Biochemist: The target is a winged helix-turn-helix transcriptional regulator from Actinomycetota.

Target sequence: MDATWTALADPHRRAMLDVLRERACAVGELVDELGFTQPTTSKHLRVLREAGLVKVRVHAQRRIYSIDLEQMAELDAWLAPFRQLWNERLDALGRHLDRSEPRSGEDERTQERPRDENRGRGR

Starting binder: SGHKREITLEELKKSIEETYEDVVDYIFDLVDKGYSEKEIEQKIFDFYIEYNGLKFSEEILNFLRKYVKKFVKEDMKIAKALLKLANQ

In silico complex, binder last:
């Protein structure tokens, strides 16, 4: 678990995981996609592999890196109780707002990355 | 830069071992892209310098140059043979 958090703390390694989430890659493909140097990419892949976040297999005489979901499942399991807590608090807020019928939710904050226009009340 | 300590031979050998497969793949990619043996030697030499990020003594640099020359020559033969069999 500690190695996983350390590996994820680096933005370069997160960018590599984003690419690998979409497709398995050889080192050279990651270099071309992300513009890191070859040795930097190899060093980050080693950190990710030692943390159990990526795996490697040989295909057509090339080493192909892909996401290893085993460690991701452990991280997801650690997060699940927090998601449950948030969902319980959102449900409680929704019930409170329905009984009270005031509209305090119109006070929107600045939002760095809302992905969608579903800025509903009580969400 | 001026704050780097010197690499030991043991550390260099460890970095060679841990990057072995990645460097073989890199050589194959460079052969496929048409780089010459001398160009590949320089790129692999530079790989180890950057990968370790430490200062190399003249003795260690001489070891690395000899290692890279042999390693690249051997792996380029294999890479070219494999590319022929696969019809490039």
């Amino acid at each position: 678990m500690d190695a996983t958090w350390t590996a994820l703390a680096d933005p370069h390694r997160r960018a590599m995981l984003d690419v690998l989430r979409e497709r398995a890659c050889a080192v050279g493909e990651l270099v071309d996609e992300l513009g890191f140097t070859q040795p930097t990419t190899s060093k980050h892949l080693r950190v990710l592999r030692e943390a159990g976040l990526v795996k490697v297999r040989v295909h057509a005489q090339r080493r192909i890196y892909s996401i290893d979901l085993e460690q991701m499942a452990e991280l997801d399991a650690w997060l699940a109780p927090f998601r449950q807590l948030w969902n319980e608090r959102l449900d409680a807020l929704g019930r409170h707002l329905d009984r009270s019928e005031p509209r305090s939710g119109e006070d929107e904050r600045t939002q760095e990355r809302p992905r969608d226009e579903n800025r509903g009340r009580g969400r | 830069s001026g704050h780097k300590r010197e690499i030991t031979l043991e550390e260099l050998k460890k970095s060679i071992e841990e990057t072995y497969e990645d460097v073989v793949d890199y050589i194959f990619d460079l052969v496929d892209k048409g780089y010459s043996e001398k160009e590949i030697e320089q790129k692999i030499f530079d790989f180890y310098i950057e990968y370790n990020g430490l200062k190399f003594s003249e003795e260690i640099l001489n070891f690395l140059r000899k290692y890279v020359k042999k390693f690249v020559k051997e792996d380029m033969k294999i890479a070219k043979a494999l590319l022929k069999l696969a019809n490039q």

Structural biologist: All structures and binding effects here are computed, and would need confirming by experiment.

Biochemist: What happens when the binder goes from phenylalanine 28 to proline and glutamate 50 to serine?

Structural biologist: Predicted affinity falls sharply, and no reliable complex emerges. Glu50, in helix 2, hydrogen-bonds to the target's Thr37 and Thr40, while Phe28 only grazes target Gln61. Serine may be too short, or proline may disrupt helix 1.

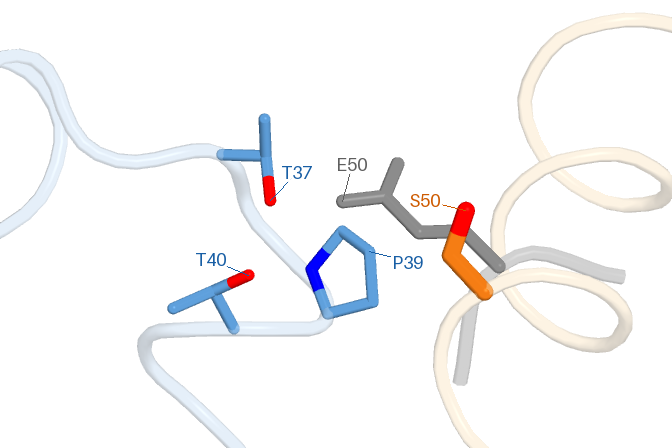
Glutamate 50 to serine near target Thr37, Pro39 and Thr40, with the old side chain gray, the new orange and the target blue. These views use one predicted model apiece and draw its polar contacts as dashes; the text goes by what most predictions agree on, which may be fewer bonds.

Biochemist: And tyrosine 51 to tryptophan with leucine 61 to lysine?

Structural biologist: This mutant is a better predicted binder and becomes the current lead. Trp51 keeps tyrosine's contacts with target Pro39 and Lys43, and its larger ring also reaches Arg46, plausibly explaining the gain, since position 61 makes no lasting contact. Arg46 also switches its salt bridge from binder Glu18 to Asp22.

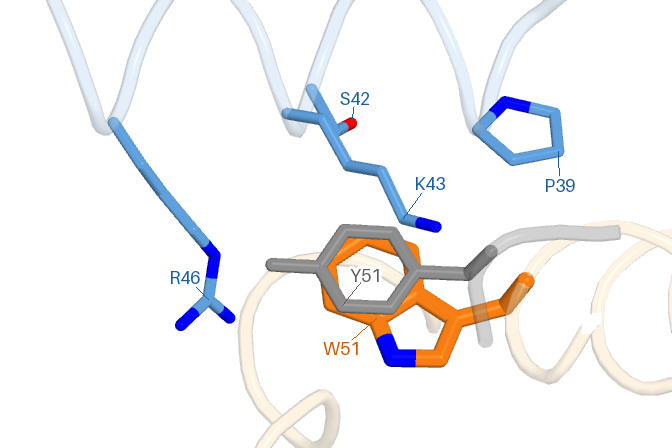
Tyrosine 51 to tryptophan beside target Pro39, Ser42, Lys43 and Arg46.

Biochemist: What about glutamate 17 to aspartate and aspartate 75 to glutamine?

Structural biologist: Predicted affinity rises, so both changes carry forward. Neither position, in helices 1 and 3, engages the target. Binder Asp25 gains a backbone hydrogen bond from target Arg63, but salt bridges to that arginine disappear, so the contacts don't explain the gain.

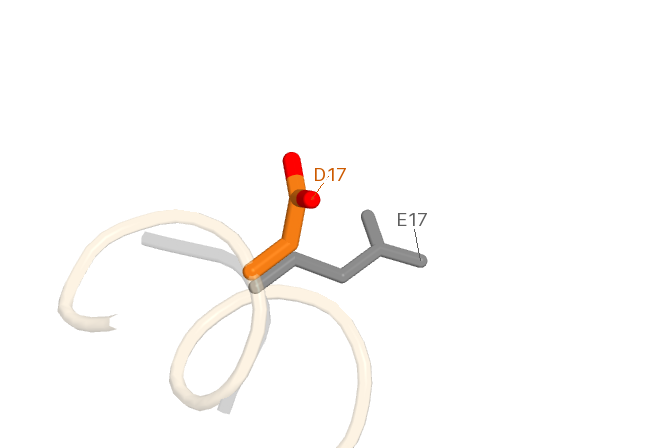
Glutamate 17 to aspartate, with no target residue close enough to draw.

Biochemist: Aspartate 22 to asparagine, plus phenylalanine 47 to arginine?

Structural biologist: That is a far poorer predicted binder, with no dependable placement. Asparagine removes the charge that pairs with target Arg46, and arginine puts a charge where Phe47, in helix 2, rests against target Gln38 and Pro39. Either could be responsible.

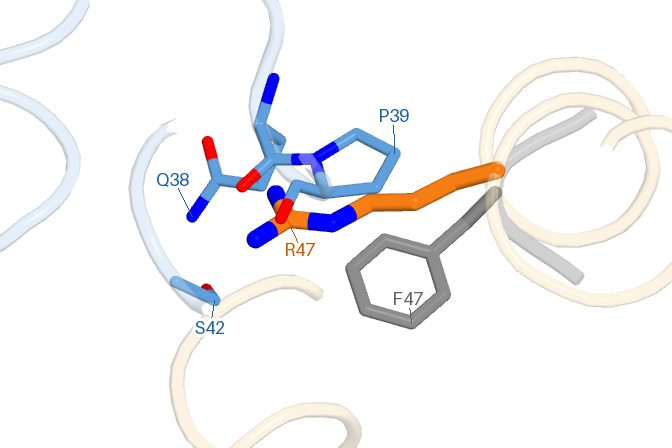
Phenylalanine 47 to arginine, overlaid on the earlier pose near target Gln38, Pro39 and Ser42.

Biochemist: How do phenylalanine 28 to tyrosine and glutamine 42 to glutamate fare?

Structural biologist: Predicted affinity is about level, so the current lead stays. Phe28 lies against target Gln61 and Arg62, whereas tyrosine just brushes Gln61, suggesting that this packing matters little. Binder position 42 has no persistent contact.

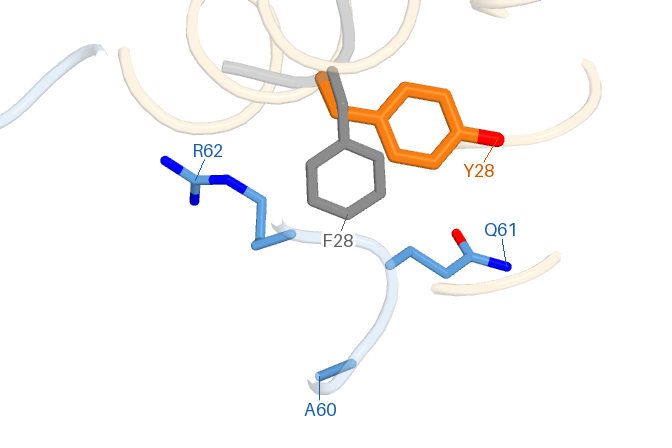
Phenylalanine 28 to tyrosine near target Ala60, Gln61 and Arg62.

Biochemist: Suppose phenylalanine 28 to tyrosine comes with arginine 5 to glutamate?

Structural biologist: Again, predicted affinity hardly moves, and neither change is kept. Tyr28 now leans on target Arg62 but loses Gln61. The charge reversal sits in a binder loop that doesn't engage the target.

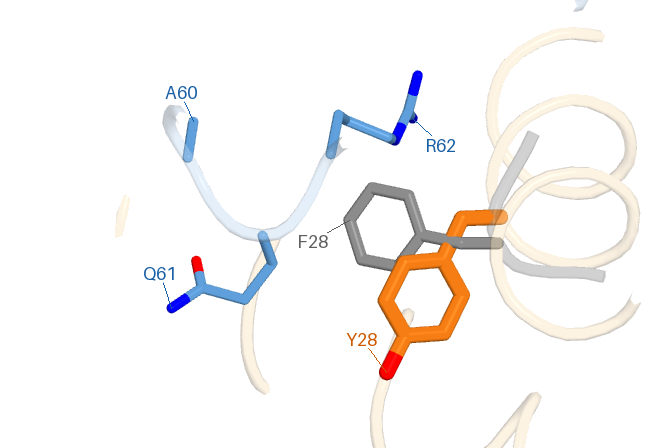
Phenylalanine 28 to tyrosine alongside target Ala60, Gln61 and Arg62.

Biochemist: What of glycine 53 to glutamate and leucine 83 to lysine?

Structural biologist: They give a better predicted binder, which takes over as the current lead. Glu53 forms a salt bridge with target Lys43 from a loop position that had no steady contact. That probably helps, though Lys83, itself without a partner, arrives alongside it. Binder Asp22 and Asp25 also regain salt bridges to target Arg63, while Asp29 loses one to Arg62.

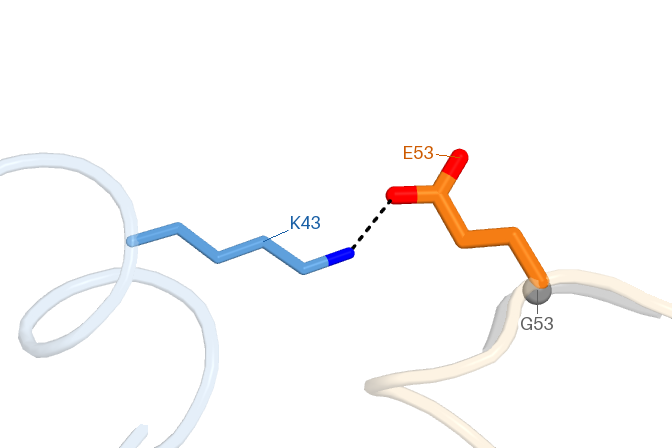
Glycine 53 to glutamate beside target Lys43.

Biochemist: And aspartate 25 to glutamate with phenylalanine 47 to isoleucine?

Structural biologist: Predicted affinity falls steeply, leaving the binding position uncertain. Glutamate keeps the charge Asp25 offers target Arg63 but is longer. Isoleucine remains hydrophobic but lacks the flat ring that covers target Gln38 and Pro39. Shape may therefore matter at either site.

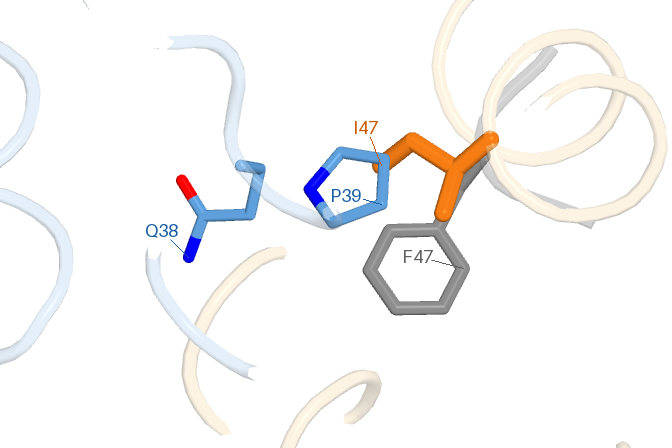
Phenylalanine 47 to isoleucine, overlaid on the earlier pose near target Gln38 and Pro39.

Biochemist: What do aspartate 32 to proline and glutamate 50 to valine do?

Structural biologist: The mutant is a poorer predicted binder. Valine still touches target Pro39 but cannot make glutamate's hydrogen bonds to Thr37 and Thr40. Binder Pro32, in helix 1, gives up a salt bridge to target Arg62, although Asp29 picks one up. Both losses may contribute.

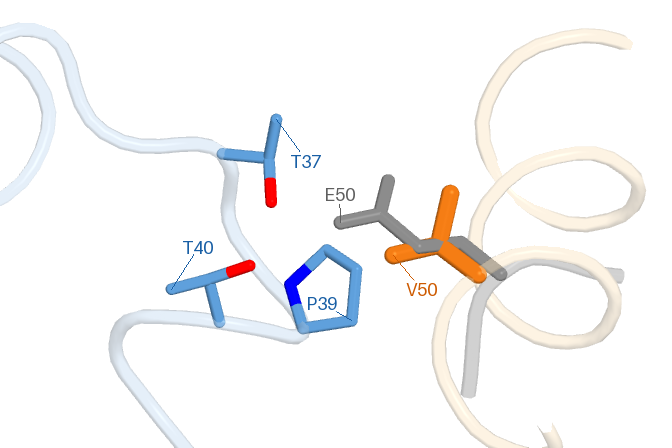
Glutamate 50 to valine near target Thr37, Pro39 and Thr40.

Biochemist: Glutamate 18 to arginine, together with phenylalanine 47 to leucine?

Structural biologist: There is a large fall in predicted affinity, and no trustworthy complex. Glu18 has a backbone hydrogen bond with target Arg46, which might repel another arginine. Leucine may also cover target Gln38 and Pro39 less well than a ring.

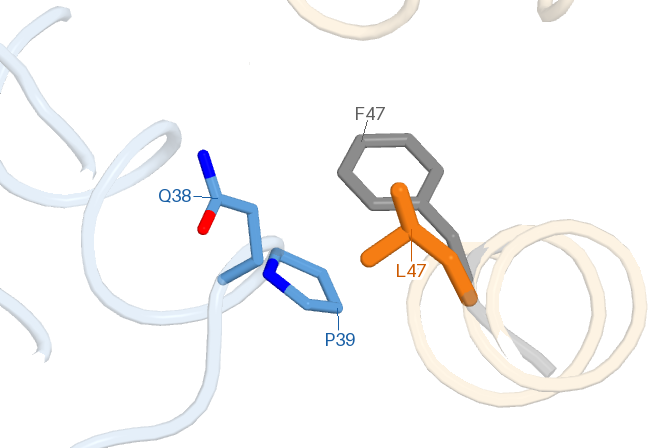
Phenylalanine 47 to leucine, overlaid on the earlier pose near target Gln38 and Pro39.

Biochemist: How about glutamate 21 to alanine and lysine 33 to tyrosine?

Structural biologist: Predicted affinity is essentially unchanged, so the current lead stands. Ala21 still touches target Arg63 without the salt bridge, and Tyr33 replaces lysine's salt bridge to the target's Asp32 with a hydrogen bond. These helix 1 charges seem dispensable, perhaps because binder Asp25 and Asp29 add contacts with target Arg62.

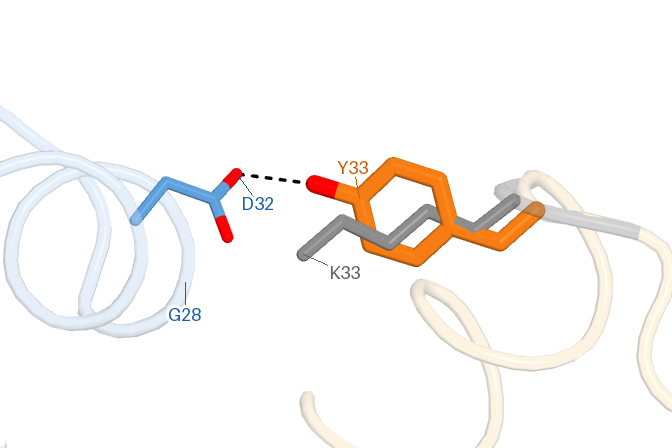
Lysine 33 to tyrosine near target Gly28 and Asp32.

Biochemist: And phenylalanine 47 to leucine with leucine 82 to histidine?

Structural biologist: It is a much poorer predicted binder that cannot be placed with confidence. Histidine makes the helix 3 contact with target Gln61 more polar. Still, Leu47 has now fared badly with different companions, which points toward the missing ring over target Pro39.

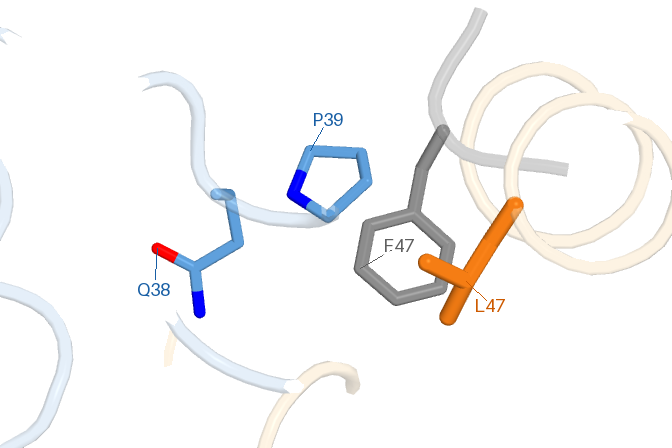
Phenylalanine 47 to leucine beside target Gln38 and Pro39.

Biochemist: What comes of glutamate 18 to arginine and glutamate 50 to proline?

Structural biologist: Predicted affinity falls a long way, with no convincing arrangement of the chains. Proline cannot hydrogen-bond to target Thr37 and Thr40 as Glu50 does, and may bend helix 2. Arg18 again brings positive charge near target Arg46.

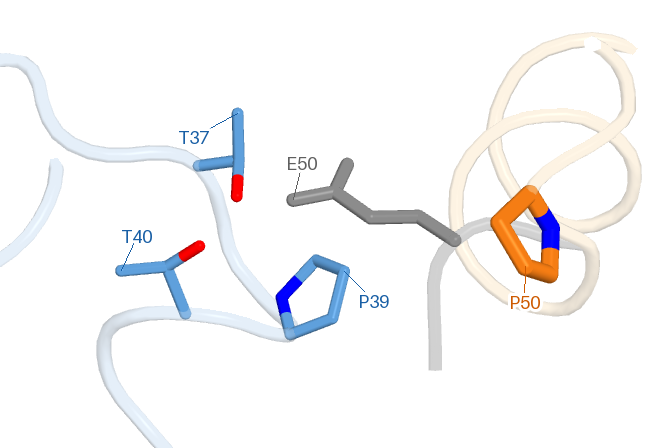
Glutamate 50 to proline, overlaid on the earlier pose near target Thr37, Pro39 and Thr40.

Biochemist: Tyrosine 20 to proline, with phenylalanine 28 to tyrosine?

Structural biologist: Predicted affinity holds roughly steady, and the current lead is retained. Tyr28 keeps the packing against target Arg62 and adds a backbone hydrogen bond. Position 20 doesn't engage the target, though it is surprising that helix 1 tolerates proline there.

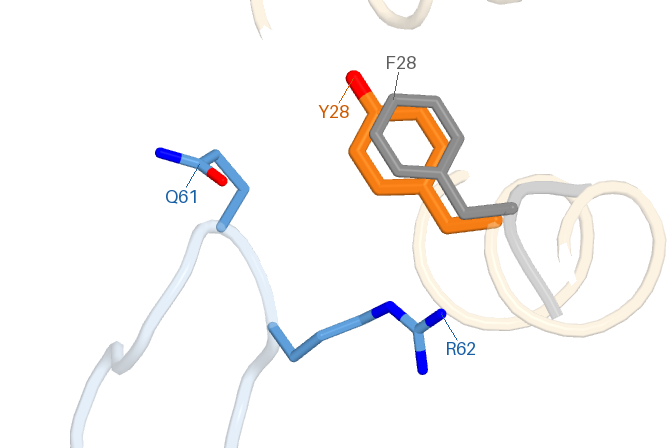
Phenylalanine 28 to tyrosine near target Gln61 and Arg62.

Biochemist: What about glutamate 18 to tyrosine and aspartate 22 to tryptophan?

Structural biologist: The result is a far poorer predicted binder. Both rings lie against target Arg46, and Trp22 also reaches Ser42 and Tyr65. But Asp22's salt bridges to Arg46 and Arg63 vanish, and binder Trp51 loses its hold on Arg46. Added packing apparently cannot replace those interactions.

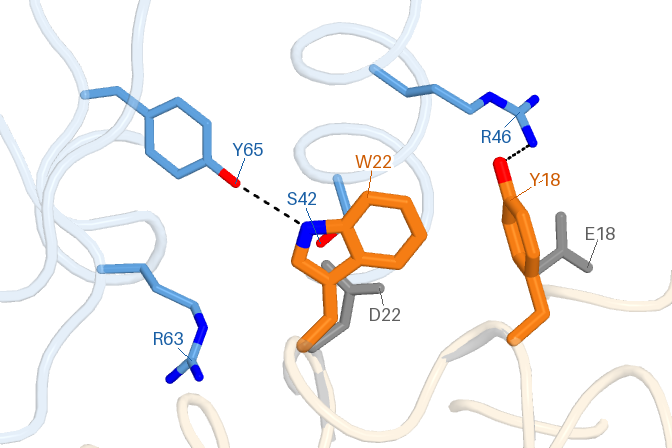
Aspartate 22 to tryptophan and glutamate 18 to tyrosine among target Ser42, Arg46, Arg63 and Tyr65.

Biochemist: And threonine 19 to valine with phenylalanine 28 to tryptophan?

Structural biologist: As a predicted binder it is comparable, so neither change carries forward. Valine, like threonine, only skims target Arg46. The ring at 28 shifts from target Arg62 to Gln61, suggesting room for various aromatics.

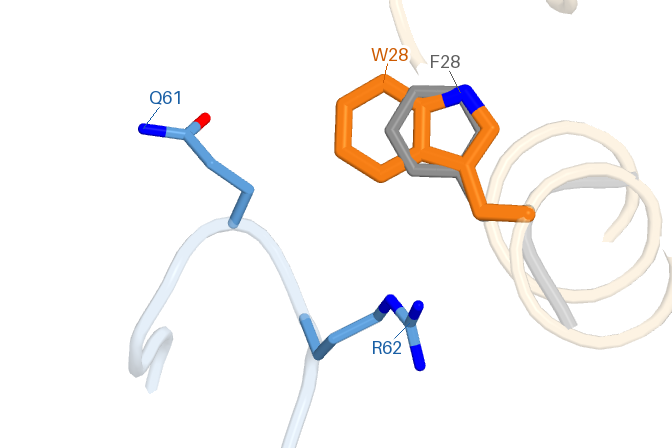
Phenylalanine 28 to tryptophan near target Gln61 and Arg62.

Biochemist: How do aspartate 22 to lysine and phenylalanine 28 to leucine turn out?

Structural biologist: Predicted affinity falls heavily, and the complex is unresolved. Lysine puts a positive charge where aspartate bridges target Arg46 and Arg63, so repulsion is likely. Losing the ring against target Arg62 could contribute too.

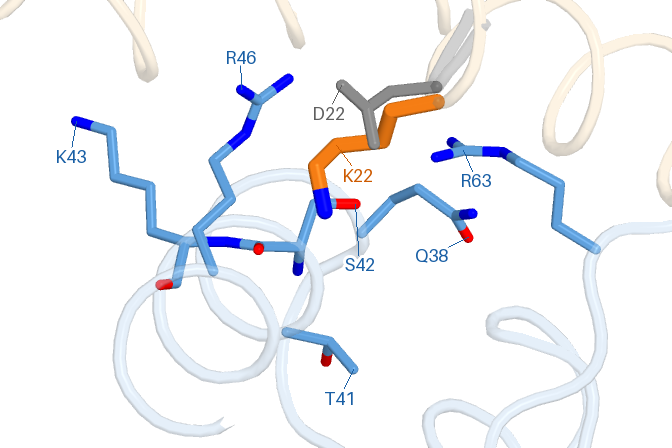
Aspartate 22 to lysine, overlaid on the earlier pose near target Ser42, Arg46 and Arg63.

Biochemist: Aspartate 22 to glutamine and lysine 33 to asparagine?

Structural biologist: This is a much poorer predicted binder. Neutral Gln22 loses both arginine salt bridges and scarcely reaches target Ser42, while Asn33 lets go of the target's Asp32. Since an earlier mutant tolerates losing Lys33, position 22 is the likelier cause.

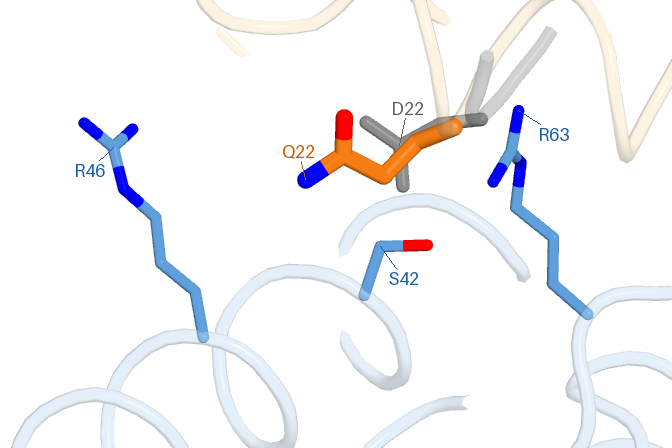
Aspartate 22 to glutamine near target Ser42, Arg46 and Arg63.

Biochemist: Which design is best overall?

Structural biologist: The current lead, a far better predicted binder than the start, with a confidently modelled interface. It carries Asp17, Trp51, Glu53, Lys61, Gln75 and Lys83.

Final sequence: SGHKREITLEELKKSIDETYEDVVDYIFDLVDKGYSEKEIEQKIFDFYIEWNELKFSEEIKNFLRKYVKKFVKEQMKIAKALKKLANQ

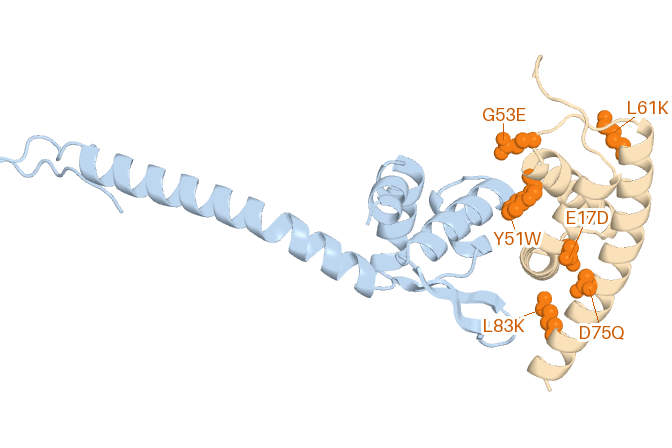
The final complex, with the target pale blue, the binder pale orange and side chains differing from the start as orange spheres.

Biochemist: So what does this target want from a binder?

Structural biologist: The predictions favor acidic side chains facing its basic residues: binder Asp22 between Arg46 and Arg63, Asp25 at Arg63, and Glu53 at Lys43. On helix 2 they favor Phe47 over target Gln38 and Pro39, Trp51 spanning Pro39 to Arg46, and Glu50 hydrogen-bonding to Thr37 and Thr40. Binder position 28 accepts different aromatics, and 21 and 33 look adaptable.

They disfavor neutral or positive residues at 22, arginine at 18, losing the ring at 47, and replacing Glu50 with serine, valine or proline. Because the changes all come in pairs, each single-position preference remains an inference.